Substitutions in a nanobody against a GIY-YIG nuclease family protein

The target is a GIY-YIG nuclease family protein from the Terrabacteria group, and the binder is a nanobody; both are numbered sequentially along the chain shown.
Target sequence: MKGRVRGMEELLEKVNKLPEEPGVYLFKDDAGQVLYVGKAVSLRHRVRSYFQGSQSPKVLALLEKARDLAYIVTANEVEALVLEANLIKQHRPRYNVVLKDDKTYPY
Starting nanobody: EVQLQASGGGLVQAGGSLRLSCAASRSISGFMVMGWYRQAPGKQRELVASILRSGFIIYPDSVKGRFAISRDNAENTVYLQMNSLKPEDTAVYYCNTLDSITEEFWGQGTQVTVSS

Modelled complex:
């Protein structure tokens, strides 16, 4: 093993410990690069949903790359929206672009 | 550039089983994601099963416990074992893979019809 590459099991442990609070979450790869930024009314429910139900191939690709999770609790959904926008501008996450344009995404 | 050939569909009685195969035209060991989707007439295409390069597997609740995805890297093939089939499983089944986030490939569909 080279470096501290975390497996999917460690990611899921972090997901299960998420609070049921509004906020912003960041999926990161094994190098700490931000892959995707999203907002939630409930961080726990939103992030868990990625590992359940029907997901598009590109969302599944995000999950294949994700090895770490960071989050920021906000006071409400409005703060989460603003913070999300700022973090997207700051990090320019590849998957925010890719998933925005994915029309094969199941509903 | 990657060709995916899905096969193994057919007509089966409720409670029966089928195994679908998705053969790739090149090595599958590097693909980020391989998965099976289905689409019934008048409905949206939905995920049935996926296997990530890491080996992590995702099933929606509608098929959990009845369907099993697996892969054979030596044969460049992904399988979907479907057990305890129900009429509502009737659909065209498609396999899909991503080599990268910008290189997505779909196979032609294979029809599965489950009679009551």
């Amino acid at each position: 093993m080279k470096g501290r590459v975390r497996g999917m099991e460690e990611l899921l442990e972090k997901v299960n410990k998420l609070p049921e609070e509004p906020g912003v979450y960041l999926f990161k790869d094994d190098a700490g690069q931000v892959l995707y930024v999203g907002k939630a009314v409930s961080l726990r429910h939103r992030v868990r949903s990625y590992f359940q139900g029907s997901q598009s191939p590109k969302v599944l690709a995000l999950l294949e790359k994700a090895r770490d999770l960071a989050y920021i609790v906000t006071a409400n959904e409005v703060e989460a929206l603003v913070l999300e926008a700022n973090l997207i501008k700051q990090h320019r996450p590849r998957y925010n672009v890719v998933l925005k344009d994915d029309k094969t995404y199941p509903y | 550039e990657v060709q995916l050939q899905a096969s193994g569909g057919g007509l089966v009685q409720a409670g029966g089983s089928l195994r679908l195969s998705c053969a790739a035209s090149r090595s599958i060991s590097g693909f980020m994601v391989m998965g099976w989707y289905r689409q019934a007439p008048g409905k949206q295409r939905e995920l049935v099963a996926s296997i990530l390069r890491s080996g992590f597997i995702i099933y929606p609740d509608s098929v959990k416990g009845r369907f099993a995805i697996s892969r054979d890297n030596a044969e460049n093939t992904v399988y979907l074992q479907m057990n305890s089939l129900k009429p509502e499983d009737t659909a065209v089944y498609y396999c899909n893979t991503l080599d990268s986030i910008t290189e997505e490939f779909w196979g032609q569909g294979t029809q599965v019809t489950v009679s009551s």
The structures and binding effects described here all come from computation; none has been measured.

What does T102I do in CDR3 of the starting nanobody, where T102 makes only slight contact with the target's R94?
Result: Predicted affinity is essentially unchanged, so the starting design remains the best design so far. I102 gains packing against the target's K58 and Y95, but neighboring I101 loses its packing on R94 and Y95. The gain and loss may roughly cancel.

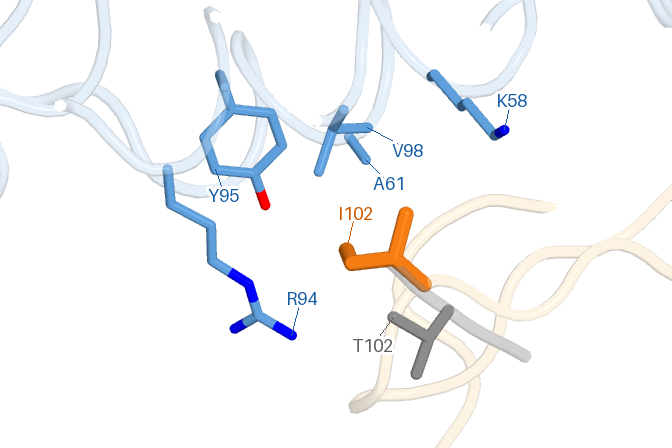
T102I, with the old side chain in gray, the new one in orange and target residues K58, A61, R94, Y95 and V98 in blue. Dashes in these pictures mark polar contacts in a single prediction; the text goes by what most predictions agree on, which may be fewer bonds.

What if a mutant combines L52A in CDR2 with I101Y in CDR3?
Result: This pair is predicted to bind worse, and it is not kept. L52 had packed on the target's L60, L63 and E64, and I101 on R94, Y95 and V98. Neither new residue is placed reliably by the model. Alanine's smaller side chain probably fills less of the L60 and L63 surface, but the pair cannot show how much each substitution matters.

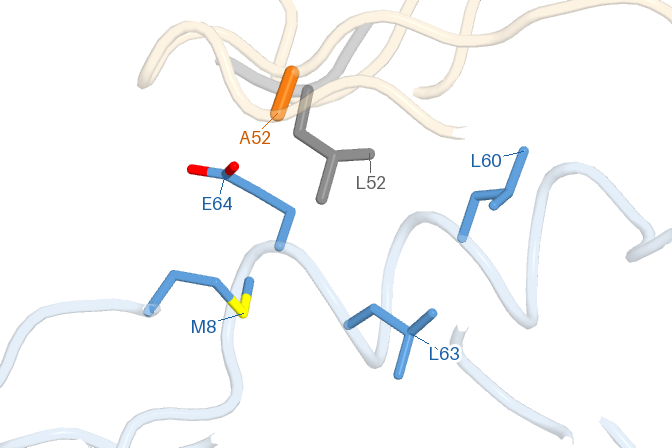
L52A laid onto the earlier design's pose, with target residues M8, L60, L63 and E64.

How does the double mutant M32L, L52H compare, with one substitution in CDR1 and one in CDR2?
Result: It is computed to be unfavorable, and the best design so far stays as it was. M32 had packed on the target's A61 and K65, while L52 covered L60, L63 and E64. The model gives no dependable placement for L32 or H52. Histidine is more polar than leucine, which may suit L60 and L63 less well, though the effect of M32L is not separated here.

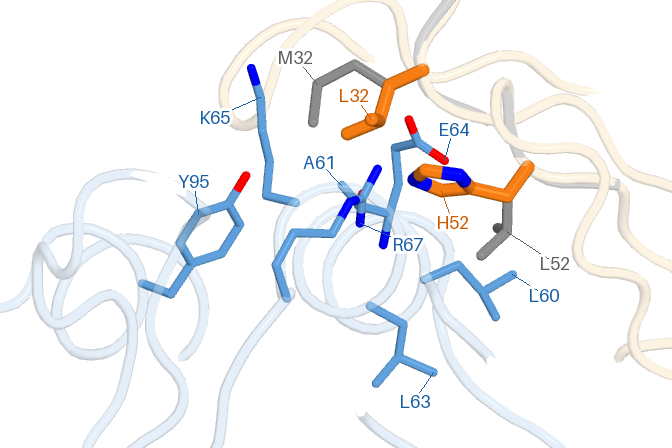
L52H and M32L laid onto the earlier design's pose, with target residues L60, A61, L63, E64, K65, R67 and Y95.

What does L52N do on its own?
Result: The mutant is predicted to bind more weakly, and L52 is retained. This time the loss belongs to a single substitution. Leucine's packing on the target's L60, L63 and E64 is replaced by a side chain whose position is uncertain. A likely reason is that polar asparagine is a poor match for the two target leucines.

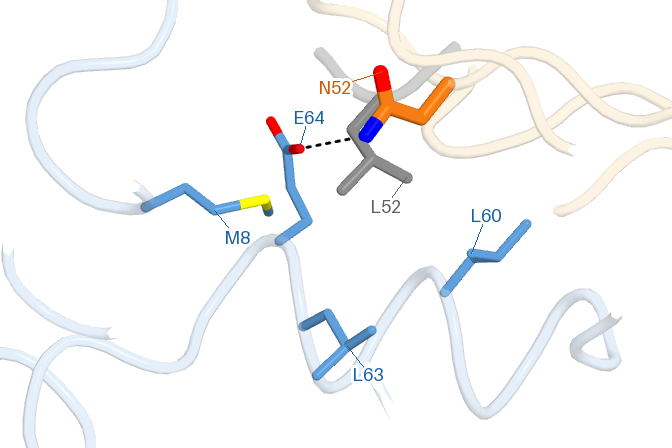
L52N, with target residues M8, L60, L63 and E64.

Can position 54, also in CDR2, take a long, charged side chain through S54R?
Result: Predicted affinity rises, and S54R is carried forward in the new best design. S54 had hydrogen-bonded to the target's E64 through both its backbone and its side chain. R54 keeps the backbone bond, packs on M8, E64 and R67, and uses its side chain to hydrogen-bond to the backbone of L63 and A66. Its positive charge probably suits acidic E64, although R67 nearby carries the same charge.

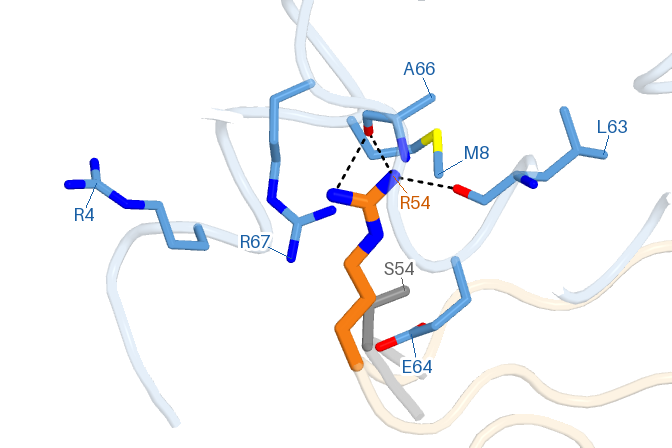
S54R, with target residues R4, M8, L63, E64, A66 and R67.

What follows when L52K and R54T are made together in CDR2?
Result: The double mutant is predicted to bind much more weakly, so L52 and R54 both stay. Before the change, L52 packed on the target's L60, L63 and E64, while R54 reached M8, E64, R67 and the backbone of L63 and A66. Neither replacement has a trustworthy position in the model. The pair puts a charge where a nonpolar side chain had been and removes one near E64; the two effects cannot be divided.

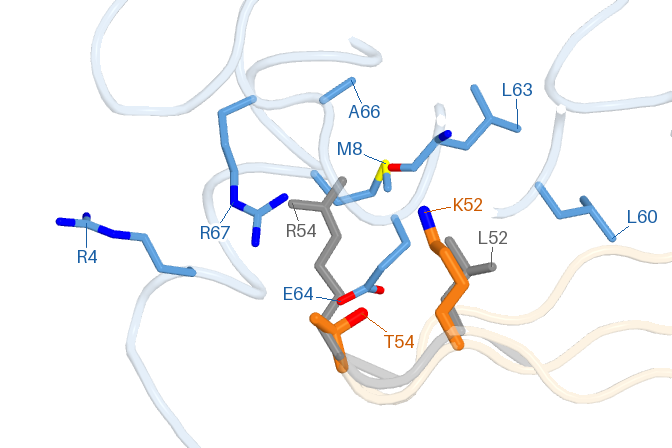
R54T and L52K laid onto the earlier design's pose, with target residues R4, M8, L60, L63, E64, A66 and R67.

Would a larger, aromatic side chain work in CDR3, as in L98F?
Result: The substitution is computed to be strongly unfavorable, and L98 is kept. Leucine had packed on the target's P57, whereas the placement of F98 is unclear. Phenylalanine is still nonpolar, so its greater bulk is a more likely problem than its polarity, but the contacts do not prove this.

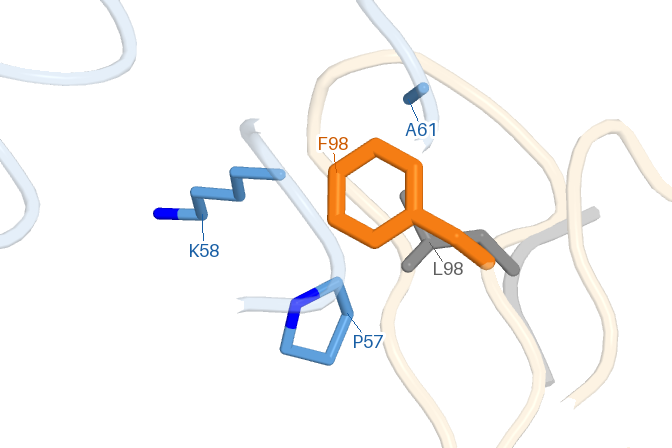
L98F, with target residues P57, K58 and A61.

What does R54Y do to the CDR2 position that now carries arginine?
Result: Predicted affinity falls sharply, and R54 remains in the best design so far. The arginine packs on the target's M8, E64 and R67 and hydrogen-bonds through its side chain to the backbone of L63 and A66. Tyrosine is also large, but it lacks the positive charge next to E64, which may explain the loss. Its own contacts cannot be read with confidence.

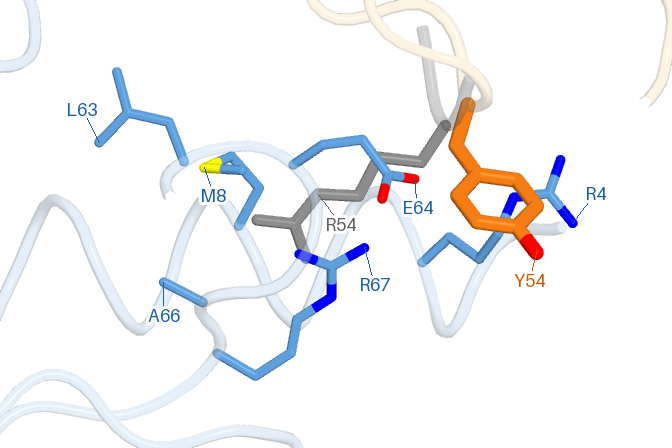
R54Y, with target residues R4, M8, L63, E64, A66 and R67.

Can a smaller side chain replace the CDR2 phenylalanine in F56V?
Result: This mutant is predicted to bind far worse, so F56 is retained. The phenylalanine packs on the target's M8, L12 and F51. Valine is nonpolar too, but it is smaller and has no ring, so it probably covers less of this surface. The model offers no reliable pose for it.

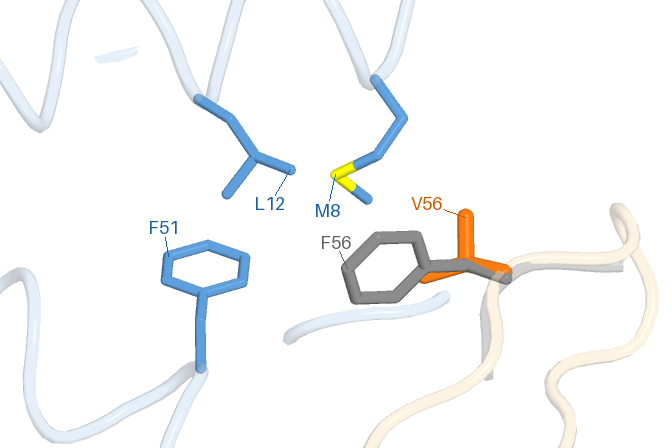
F56V, with target residues M8, L12 and F51.

What happens when I101S and T102I are introduced together in CDR3?
Result: The pair is predicted to bind better, and both substitutions enter the best design so far. In that design, I101 had packed on the target's K58, Y95 and V98, while T102 had only grazed R94. Now S101 merely brushes R94, and I102 packs on K58, R94, Y95 and V98. The binder's E104 also gains contact with K58. The nonpolar contact seems to pass from position 101 to 102, but the separate contributions in this design are unknown.

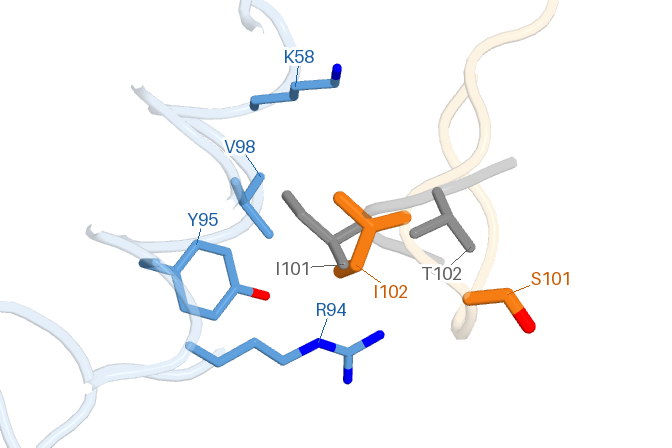
I101S and T102I, with the old binder laid onto the new pose and target residues K58, R94, Y95 and V98.

Does F56Y, which keeps the ring and adds a hydroxyl group, change binding?
Result: The predicted effect is neutral, and the best design so far keeps F56. The phenylalanine touches the target's M8, L12 and F51; Y56 still packs on M8 and L12 but loses F51. Keeping an aromatic ring probably preserves most of what this position provides.

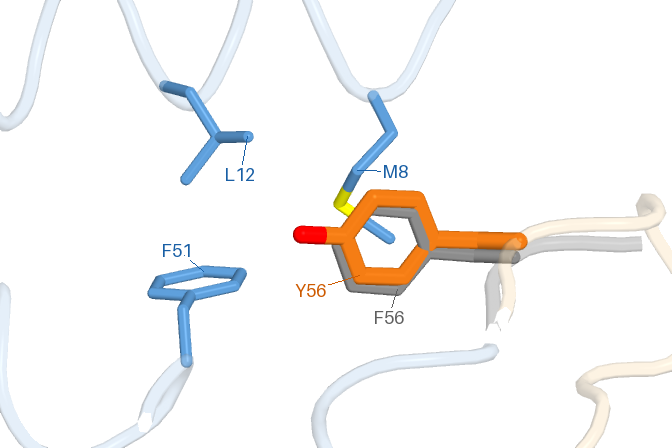
F56Y, with target residues M8, L12 and F51.

How does a mutant with I58N in CDR2 and S100E in CDR3 fare?
Result: It is computed to be favorable, and both substitutions are carried forward. I58 had made only marginal contact with the target's F51, G53, L60 and L63; N58 packs on Q52, and its side chain hydrogen-bonds to the backbone of G53. S100 had lightly touched R94, while E100 forms a salt bridge with K65. Elsewhere, the binder's S50 gains packing on L60 and R53 loses packing on E64. Opposite charges at E100 and K65 offer a plausible benefit, but the pair does not isolate it.

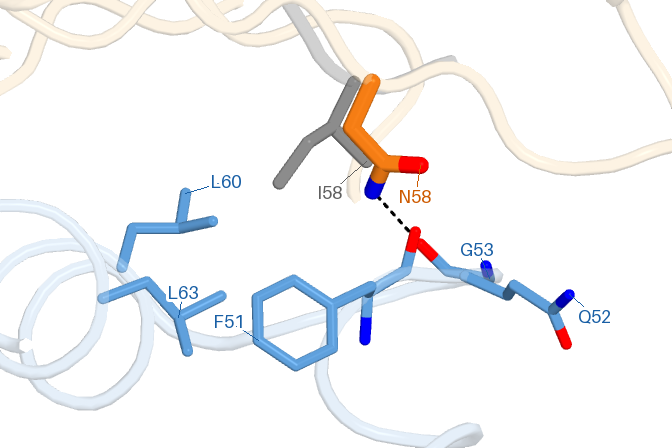
I58N, with target residues F51, Q52, G53, L60 and L63.

What if V33K in CDR1 is paired with L52M in CDR2?
Result: Predicted affinity drops by a large margin, and the pair is rejected. V33 had packed on the target's L60 and A61, and L52 on L60, L63 and E64. Both new side chains lack a dependable pose. Placing a charged lysine near L60 and A61 is a likely drawback, but L52M may also contribute.

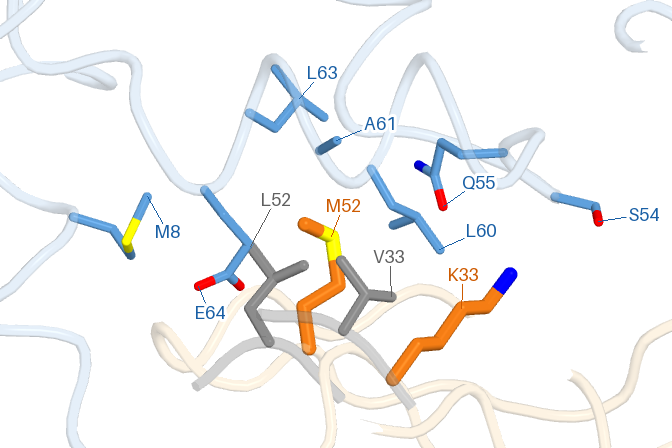
L52M and V33K, with target residues M8, S54, Q55, L60, A61, L63 and E64.

And what if E100Y and I102L are made together in CDR3?
Result: The mutant is predicted to bind much worse, leaving E100 and I102 in the best design so far. E100 had a salt bridge with the target's K65, but Y100 only skims E64. L102 still packs on Y95 and V98 but no longer on K58 or R94. The binder's R53 also loses its salt bridge with E64. Losing charge pairing may be costly, though the two substitutions cannot be told apart.

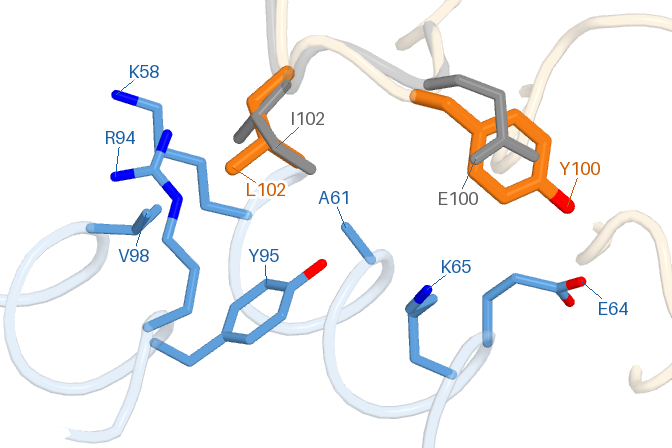
I102L and E100Y, with target residues K58, A61, E64, K65, R94, Y95 and V98.

Does F56Y behave differently now that the rest of the binder has changed?
Result: Again, predicted affinity hardly moves, and F56 stays. In this design the phenylalanine packs on the target's M8 and F51, while Y56 packs on M8 and V5. The binder's E104 loses its contact with K58. As before, the shared aromatic ring probably accounts for the similar outcome.

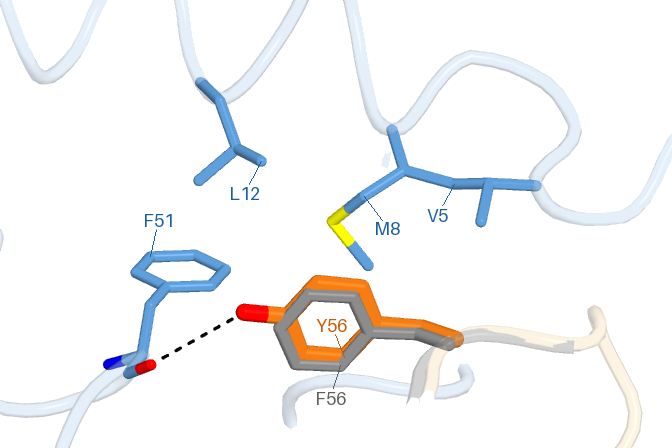
F56Y, with target residues V5, M8, L12 and F51.

Can CDR3 position 98 accept tyrosine, as in L98Y?
Result: The substitution is predicted to be severely unfavorable, so L98 remains. Leucine packs on the target's P57 and K58; the model cannot place Y98 with confidence. Tyrosine is bulkier than leucine, and that extra size may be hard to accommodate here.

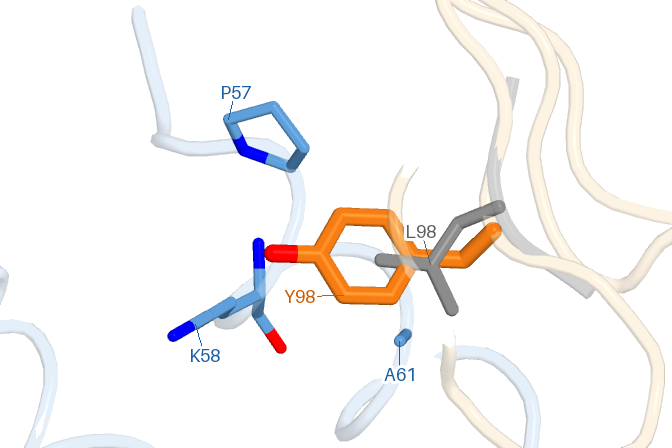
L98Y, with target residues P57, K58 and A61.

What about the smaller, still nonpolar side chain of L98V?
Result: This mutant is predicted to bind more tightly, and V98 becomes part of the best design. It packs on the target's P57 and A61, where L98 had packed on P57 and K58. The binder's V33 loses its contact with A61. A compact nonpolar side chain probably fits this spot better than a larger one.

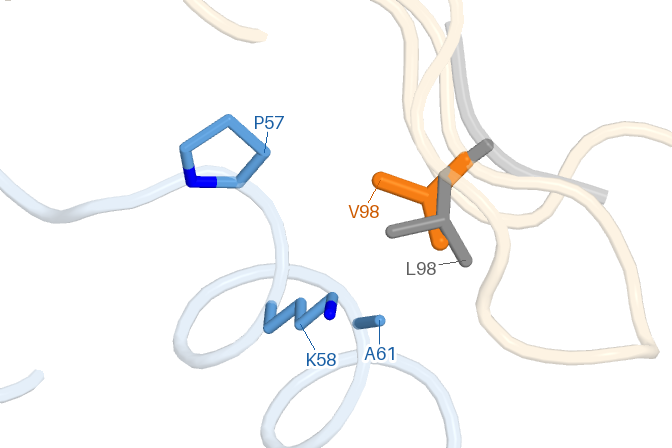
L98V, with target residues P57, K58 and A61.

Which design comes out best overall? It is the one carrying S54R, I58N, L98V, S100E, I101S and T102I, and its predicted affinity is far above that of the starting nanobody.
Best design: EVQLQASGGGLVQAGGSLRLSCAASRSISGFMVMGWYRQAPGKQRELVASILRRGFINYPDSVKGRFAISRDNAENTVYLQMNSLKPEDTAVYYCNTVDESIEEFWGQGTQVTVSS

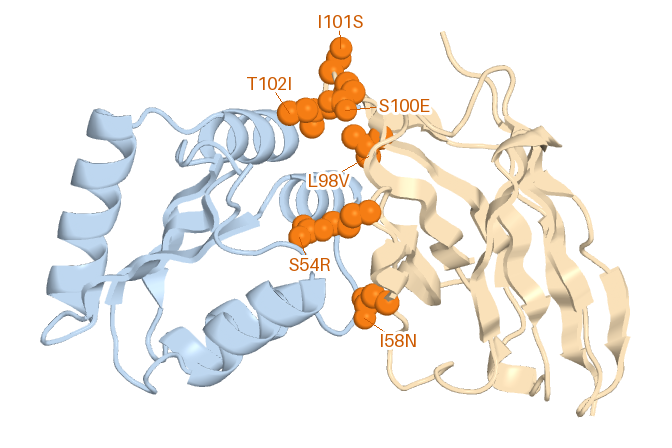
The whole final complex, with the target in pale blue, the binder in pale orange and the side chains that differ from the start as orange spheres.

What does this target want from a binder? The predictions favor leucine at 52, facing the target's L60, L63 and E64: asparagine alone weakens binding, and alanine, histidine, lysine and methionine all appear in weaker pairs. At 54 they favor arginine, near E64 and the backbone of L63 and A66; tyrosine is much worse, and threonine fails alongside L52K. Position 56 needs an aromatic ring near M8, with phenylalanine and tyrosine about equal and valine much worse. Position 98, against P57, favors compact, nonpolar valine over leucine and should avoid phenylalanine and tyrosine.

Other lessons are less certain. Isoleucine at 102 packs well around K58, R94, Y95 and V98, but it helps only in combination with I101S; alone in the starting design it is neutral. Glutamate at 100 can pair with K65, and asparagine at 58 can reach the backbone of G53, yet their gain was seen only together. In CDR1, M32 and V33 contact the helix around L60, A61 and K65, but they were changed only alongside L52, so keeping them is the cautious choice.